# Minibinder design against an addiction module antidote protein

The target is an addiction module antidote protein from Gammaproteobacteria, and the sequence used here may cover only one domain of it. The site is a mostly helical surface, with a hydrophobic patch lying between a group of acidic side chains and a group of basic ones. All structures and binding effects described here are computed predictions, and none comes from a measurement.

Target sequence: MQSPEEVASYLNEALEDGDEALLLVALRRVAKNYPGGIRGLSNDLEMNRSSLNNALAPGGNPTIKTLRKIVDQLGYEIQLVPKQRNDHAEIT

Starting binder, 91 residues: MKYELIRKIVSSIIKDIEELKELGKKDTEEARDERKQYISDIKYLIKRMEKLLKDMDDEERERYREILDVLEKGYKKLKKEYEKKKKKENQ

A model of the two together, with the target as the first chain:
């Protein structure tokens, strides 16, 4: 069983690693736990079930708009965090 | 935090293999579509684990390599059964 915080941590680790395929596979796992599963999520998003599954496959390439809709419906939001620069690392 | 990510990926592979096995007992179109999804996901997750092994120290790399080899063997067996059954149904 995963808490929302554990789910977010996993998704963010995938993104931090630059691994979009891992992110999509992880999102599909979250989607399977959505009420009604993938079918329920696709209905709530007003998306074709096949389109949703393809978007969340390891080889998927959803648009930013589609990805945001899916993430929002699952109860998460996307934030950008500034990268640290090497000259700042020297101070610490 | 690498070990936390590794644990989550290993757990995901194990769970997906179990689901794939259970779906293999069914003859519905829905089960066949779900098996295809799990096969794709497991393949990617195994590939991702292989990349992570490169960054582990020797002791942990050996331990996770053994685990991954067992999981990959089980996955390949179930994938072969899926492809055999799919070919038979398309006749």
């Amino acid at each position: 069983m995963q808490s929302p915080e554990e789910v977010a941590s996993y998704l963010n680790e995938a993104l931090e690693d630059g691994d979009e395929a891992l992110l999509l596979v992880a999102l599909r796992r979250v989607a399977k736990n959505y009420p009604g599963g993938i079918r329920g999520l696709s209905n709530d998003l007003e998306m074709n079930r096949s389109s949703l599954n393809n978007a969340l496959a390891p080889g998927g390439n959803p648009t930013i708009k589609t990805l945001r809709k899916i993430v929002d419906q699952l109860g998460y939001e996307i934030q950008l965090v500034p990268k640290q620069r090497n000259d700042h690392a020297e101070i610490t | 935090m690498k070990y936390e990510l590794i644990r989550k990926i290993v757990s995901s592979i194990i769970k997906d293999i179990e689901e794939l096995k259970e779906l293999g007992k069914k003859d519905t179109e829905e089960a066949r579509d779900e098996r295809k999804q799990y096969i794709s996901d497991i393949k990617y997750l195994i590939k991702r684990m292989e990349k992570l092994l490169k960054d582990m120290d020797d002791e942990e790399r050996e331990r996770y390599r053994e685990i991954l080899d067992v999981l990959e063997k089980g996955y390949k067996k179930l994938k072969k059964e899926y492809e055999k059954k799919k070919k038979k149904e398309n006749q």

The binder meets the target with two helices. Helix 1 runs past target Y10, E13, L22 and R29. Helix 2 covers target A21, L22 and V25, reaching D17 and D19 on the acidic side and R28 and K32 on the basic side. Every mutation is in the binder, and each mutant is compared with the reference, meaning the best design up to that point.

## The basic side and the nearby binder loop

Predicted binding affinity following K26→M turns out essentially unchanged. Binder position 26 lies in a loop, and neither lysine nor methionine makes a steady contact with the target. A salt bridge appears elsewhere, between binder E30 and target R49, but brings no clear benefit. The starting design remains the reference.

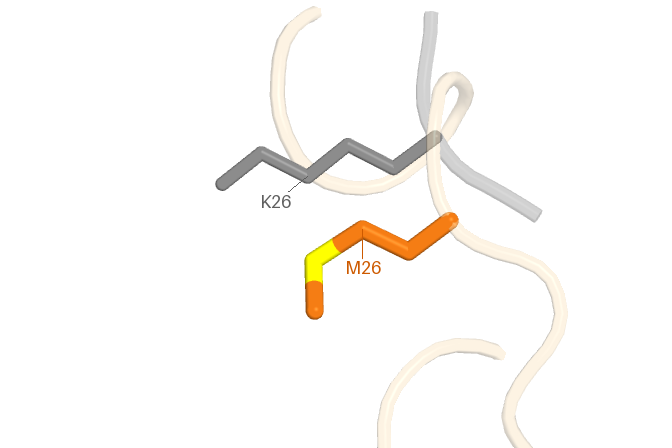
K26→M in close-up, with the old side chain in gray and the new one in orange; target residues, blue in these views, are too distant to be drawn here. These views use one predicted model apiece and draw its polar contacts as dashes; the discussion ignores those that don't recur across predictions.

For D16→L, the model expects binding to fall. Binder D16, on helix 1, forms a salt bridge with target R29, and with leucine in its place the binder can no longer be placed reliably on the target. The likely cause is that a hydrocarbon side chain offers nothing to balance the arginine's positive charge. D16 stays.

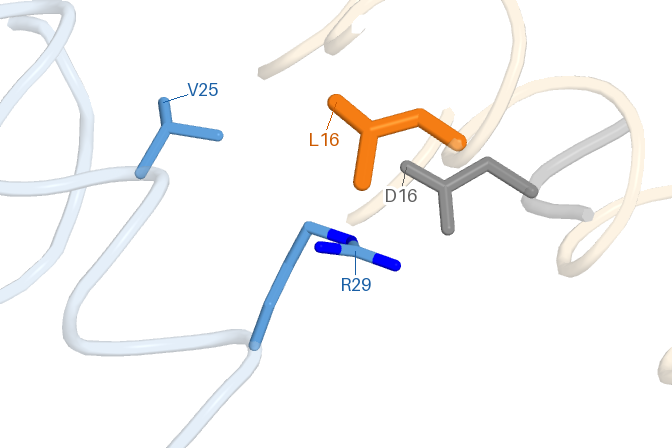
D16→L, shown with target V25 and R29.

On this prediction, Q37→E would make binding little different. Binder Q37, on helix 2, rests against target R28. Glutamate keeps that contact and adds a backbone hydrogen bond to R28, a salt bridge with target R49, and packing and hydrogen bonding with target N53. A longer set of contacts need not improve a design, perhaps because the charged group gives up favorable interactions with water to make them. The mutation is not carried forward.

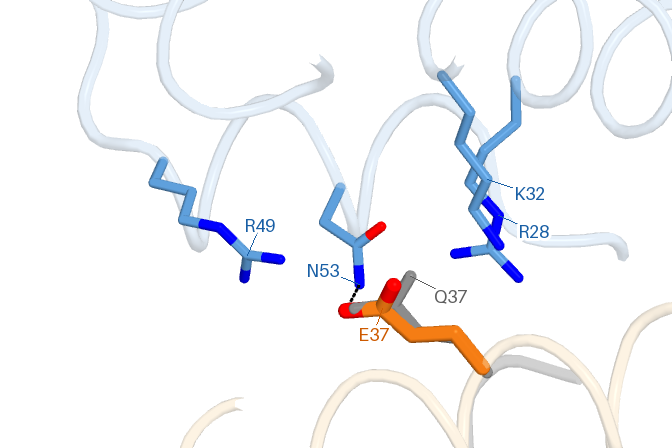
Q37→E, shown with target R28, K32, R49 and N53.

For the binder carrying E30→D, the predicted association with the target is favored over the reference. Binder E30, on helix 2, has no steady partner in the reference, whereas aspartate forms salt bridges with target R39 and R49. The charge is the same and the side chain is one methylene shorter. With less freedom to move, the carboxylate may be held in a better position for these arginines. The E30→D mutant becomes the reference.

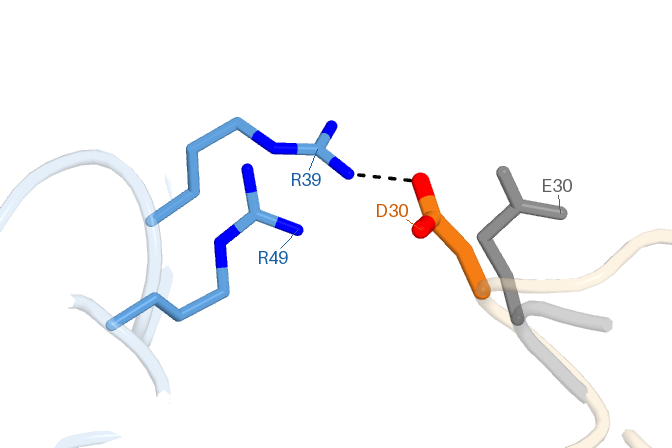
E30→D, shown with target R39 and R49.

Computed affinity following K26→M, now on the D30 background, turns out unchanged again. Neither side chain settles against the target, which suggests that this loop position contributes little to the interface. K26 is retained.

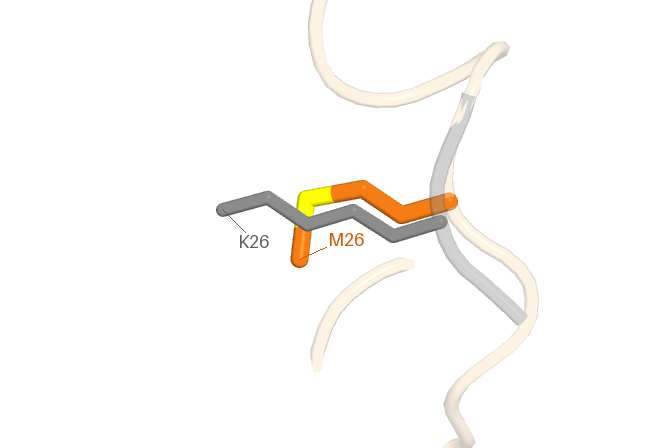
K26→M on the D30 background, with no target residue near enough to draw.

## The hydrophobic patch and the start of helix 1

For Y44→N, the model expects binding to fall sharply. Binder Y44, on helix 2, lays its ring against target A21, L22 and P58 and hydrogen bonds to target D19. The asparagine mutant has no dependable bound arrangement. Asparagine can form hydrogen bonds, but it is probably too short and too polar to replace a ring that covers nonpolar surface while reaching an acid at its edge. Y44 stays.

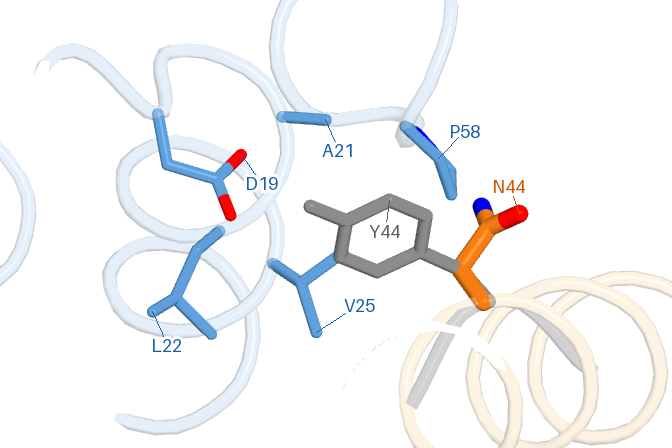
Y44→N, with the mutant laid onto the reference pose beside target D19, A21, L22, V25 and P58.

On this prediction, K8→L would make binding weaker. Binder K8, on helix 1, lies against target Y10 and hydrogen bonds to the backbone of target E6. Leucine preserves the contact with Y10 but cannot make the hydrogen bond. Further along the helix, binder I9 loses its packing on target L22, and binder S12 loses its backbone hydrogen bond to target R29. The polar tip of the lysine may therefore help seat the helix as a whole. The mutation is dropped.

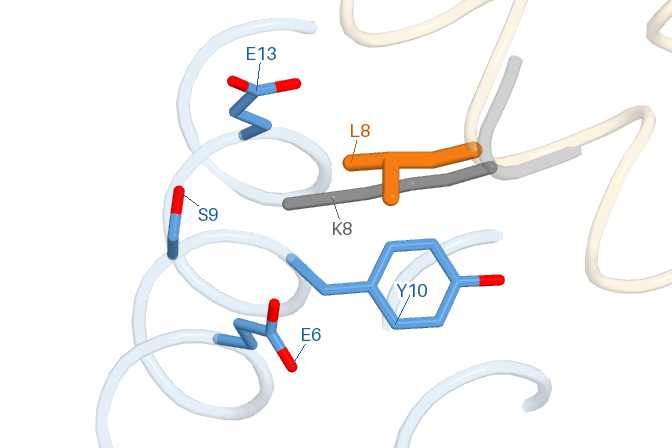
K8→L, shown with target E6, S9, Y10 and E13.

For the binder carrying K2→N, the predicted association with the target is on par with the reference. Binder K2, at the start of helix 1, forms a salt bridge with target D17, while asparagine only grazes target E13. The lost bridge appears to be worth little, as is plausible for an ion pair at the flexible end of a chain. The reference keeps K2.

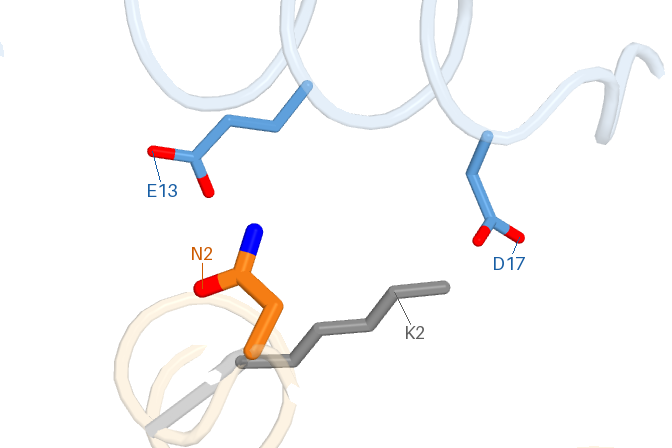
K2→N, shown with target E13 and D17.

Modelled binding affinity following I9→M turns out much higher. Binder I9, on helix 1, contacts target L22, and methionine reaches both L22 and target Y10. Its longer, unbranched side chain probably fits the space between them better than isoleucine, which branches close to the backbone.

The neighboring contacts shift as well. Binder L5 gains packing on target L22 and a backbone hydrogen bond to target E13, and binder K8 gains a hydrogen bond to target S9. Meanwhile, binder K2 loses its salt bridge with target D17, and binder S12 loses its hydrogen bonding to target R29. Helix 1 seems to trade these polar contacts for a closer fit over the hydrophobic patch. The reference now carries E30→D + I9→M.

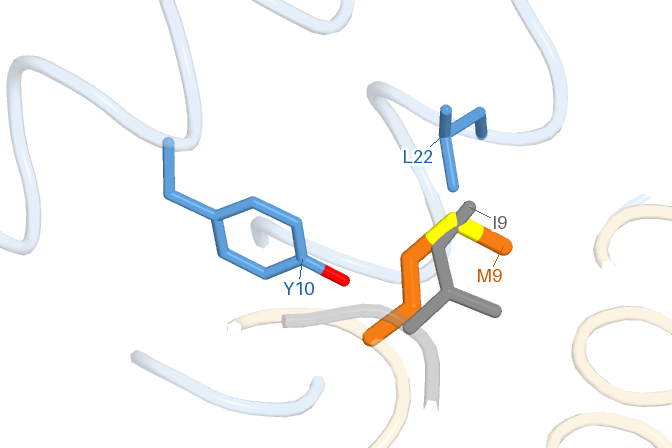
I9→M, shown with target Y10 and L22.

## The acidic side and the P58 loop

For R48→L, the model expects binding to drop steeply. Binder R48, on helix 2, forms salt bridges with target D17 and D19. With leucine there, the prediction fails to settle on a convincing complex. Although target L22 is nearby, the aspartates apparently call for a positive partner, and hydrophobic bulk is no substitute. The mutant is set aside.

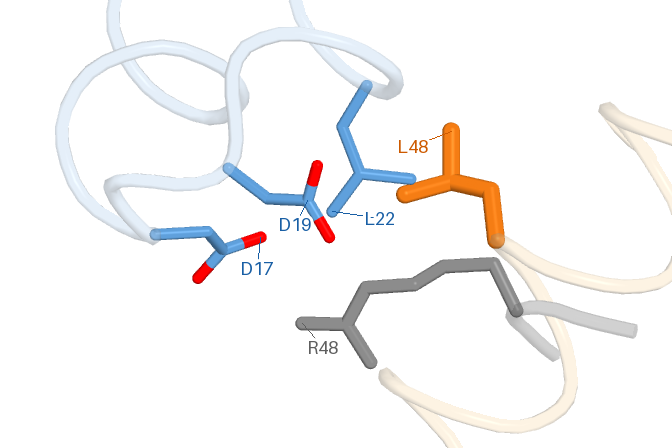
R48→L, shown with target D17, D19 and L22.

On this prediction, S40→N would make binding no different to speak of. Binder S40, on helix 2, only brushes target P58, and asparagine does the same. Exchanging one small polar residue for another at this margin leaves the contact much as it was. S40 stays.

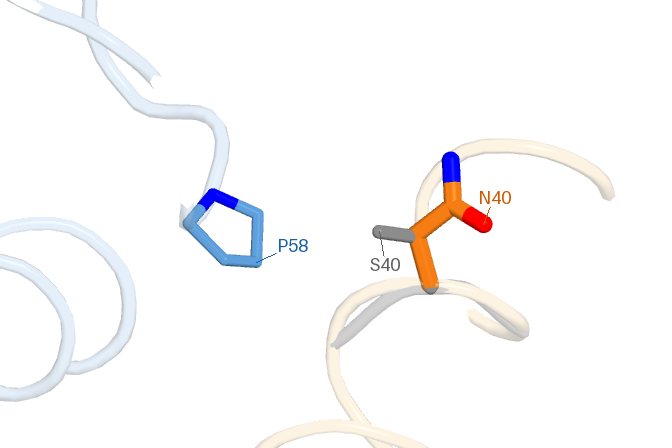
S40→N, shown with target P58.

## Around target R28 and R29

For the binder carrying K15→Y, the predicted association with the target is strongly disfavored relative to the reference. Binder K15, on helix 1, lies alongside target R29, and tyrosine does too. However, the salt bridge between binder E19 and R29 disappears. Removing a positive charge next to an arginine might seem helpful, but the bulky ring may disturb the way R29 meets the binder's acidic side chains. K15 is retained.

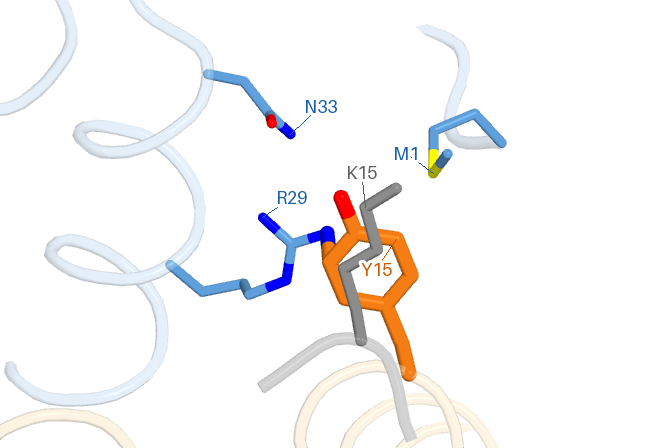
K15→Y, shown with target M1, R29 and N33.

Predicted affinity following Q37→L turns out much lower. In the current reference, binder Q37 packs against target R28 and N53 and hydrogen bonds to N53. Leucine keeps the packing but has no group to make that bond. Helix 1 is affected too, as binder L5 loses its backbone hydrogen bond to target E13 and binder M9 loses contact with target Y10. Glutamate, which also bonds to N53, is tolerated in the earlier mutant, so this position appears to need a polar tip. Q37 stays.

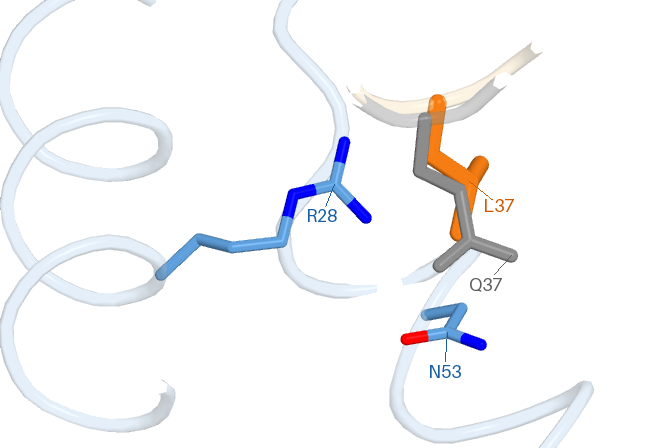
Q37→L, shown with target R28 and N53.

For S12→L, the model expects binding to fall a long way. Binder S12, on helix 1, sits against target R29, and the leucine mutant yields no trustworthy pose. Without one the cause is uncertain, but a larger nonpolar side chain may not fit well where the helix passes the arginine. The mutation is not kept.

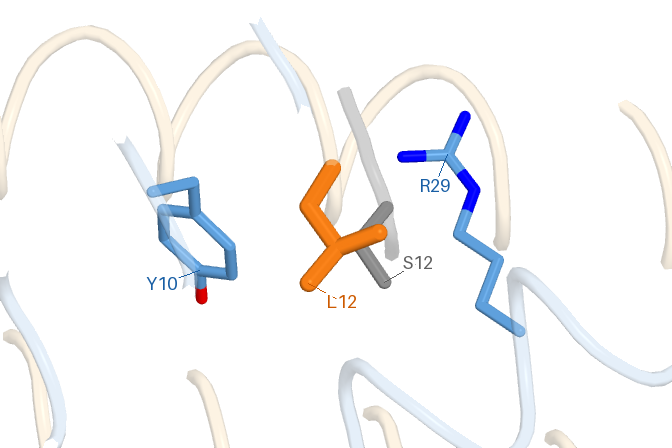
S12→L, shown with target Y10 and R29.

## The two charged flanks

On this prediction, R48→K would make binding stronger. Lysine at this helix 2 position keeps the arginine's salt bridges with target D17 and D19, and it also packs against D19 and target L22. Taken with the leucine mutant, this suggests that the positive charge is required and that the shape carrying it refines the fit. The slimmer lysine may lie more closely along the edge of the hydrophobic patch. R48→K joins the reference.

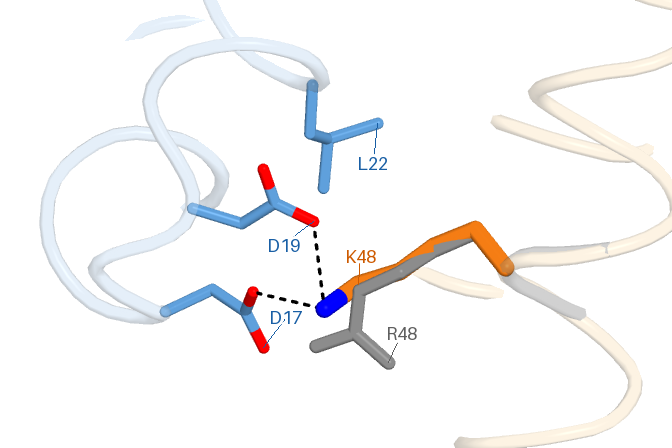
R48→K, shown with target D17, D19 and L22.

For the binder carrying S12→L on the K48 background, the predicted association with the target is heavily disfavored relative to the reference. This time a pose is available, in which leucine touches target Y10 as well as R29, the serine's partner. Binder D16 gains packing on R29 but loses its salt bridge with target K32, which now pairs with binder E34. Binder L5 loses contact with target E13, binder K15 loses contact with R29, and binder E4 comes close to the like-charged E13. The extra bulk seems to push helix 1 out of its preferred seat, which would fit the result on both backgrounds. S12 stays.

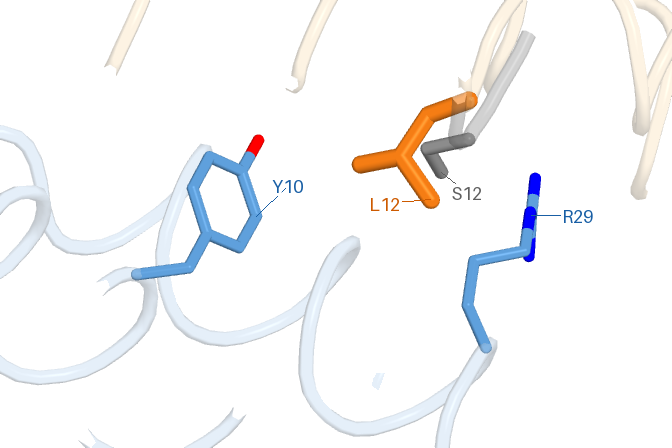
S12→L on the K48 background, shown with target Y10 and R29.

## The final complex

The best design overall carries I9→M + E30→D + R48→K. It is predicted to bind far better than the starting design, and its interface is modelled with confidence.

Final binder: MKYELIRKMVSSIIKDIEELKELGKKDTEDARDERKQYISDIKYLIKKMEKLLKDMDDEERERYREILDVLEKGYKKLKKEYEKKKKKENQ

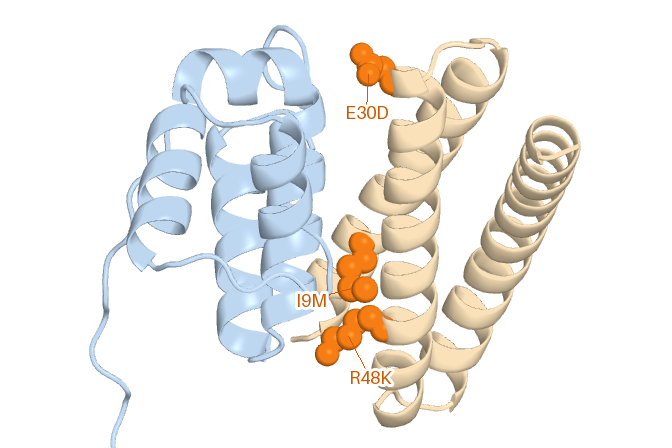
The whole final complex, with the target in pale blue, the binder in pale orange and the side chains that differ from the start as orange spheres.

## What the target wants from a binder

The predictions favor good coverage of the hydrophobic patch. A flexible nonpolar methionine at binder position 9 spans target Y10 and L22, and tyrosine at 44 covers target A21, L22, V25 and P58 while bonding to D19. Binder L5 and L45 add to this packing, though neither is tested by mutation.

Around the patch, the predictions favor complementary charges and polar groups. Binder position 48 needs a positive charge for target D17 and D19, with lysine preferred to arginine. The basic side suits acids, namely binder D16 for target R29 and K32 and binder D30 for target R49, supported by the untested E19 and D41. Position 37 wants a hydrogen-bonding partner for target N53, position 8 suits a lysine that lies on Y10 and reaches polar groups beyond it, and position 12 does best as the small serine.

The changes to avoid are leucine at binder positions 8, 12, 16, 37 or 48, tyrosine at 15, and a small polar replacement for Y44. The mutations tried at the peripheral positions 2, 26 and 40 make little difference to predicted binding.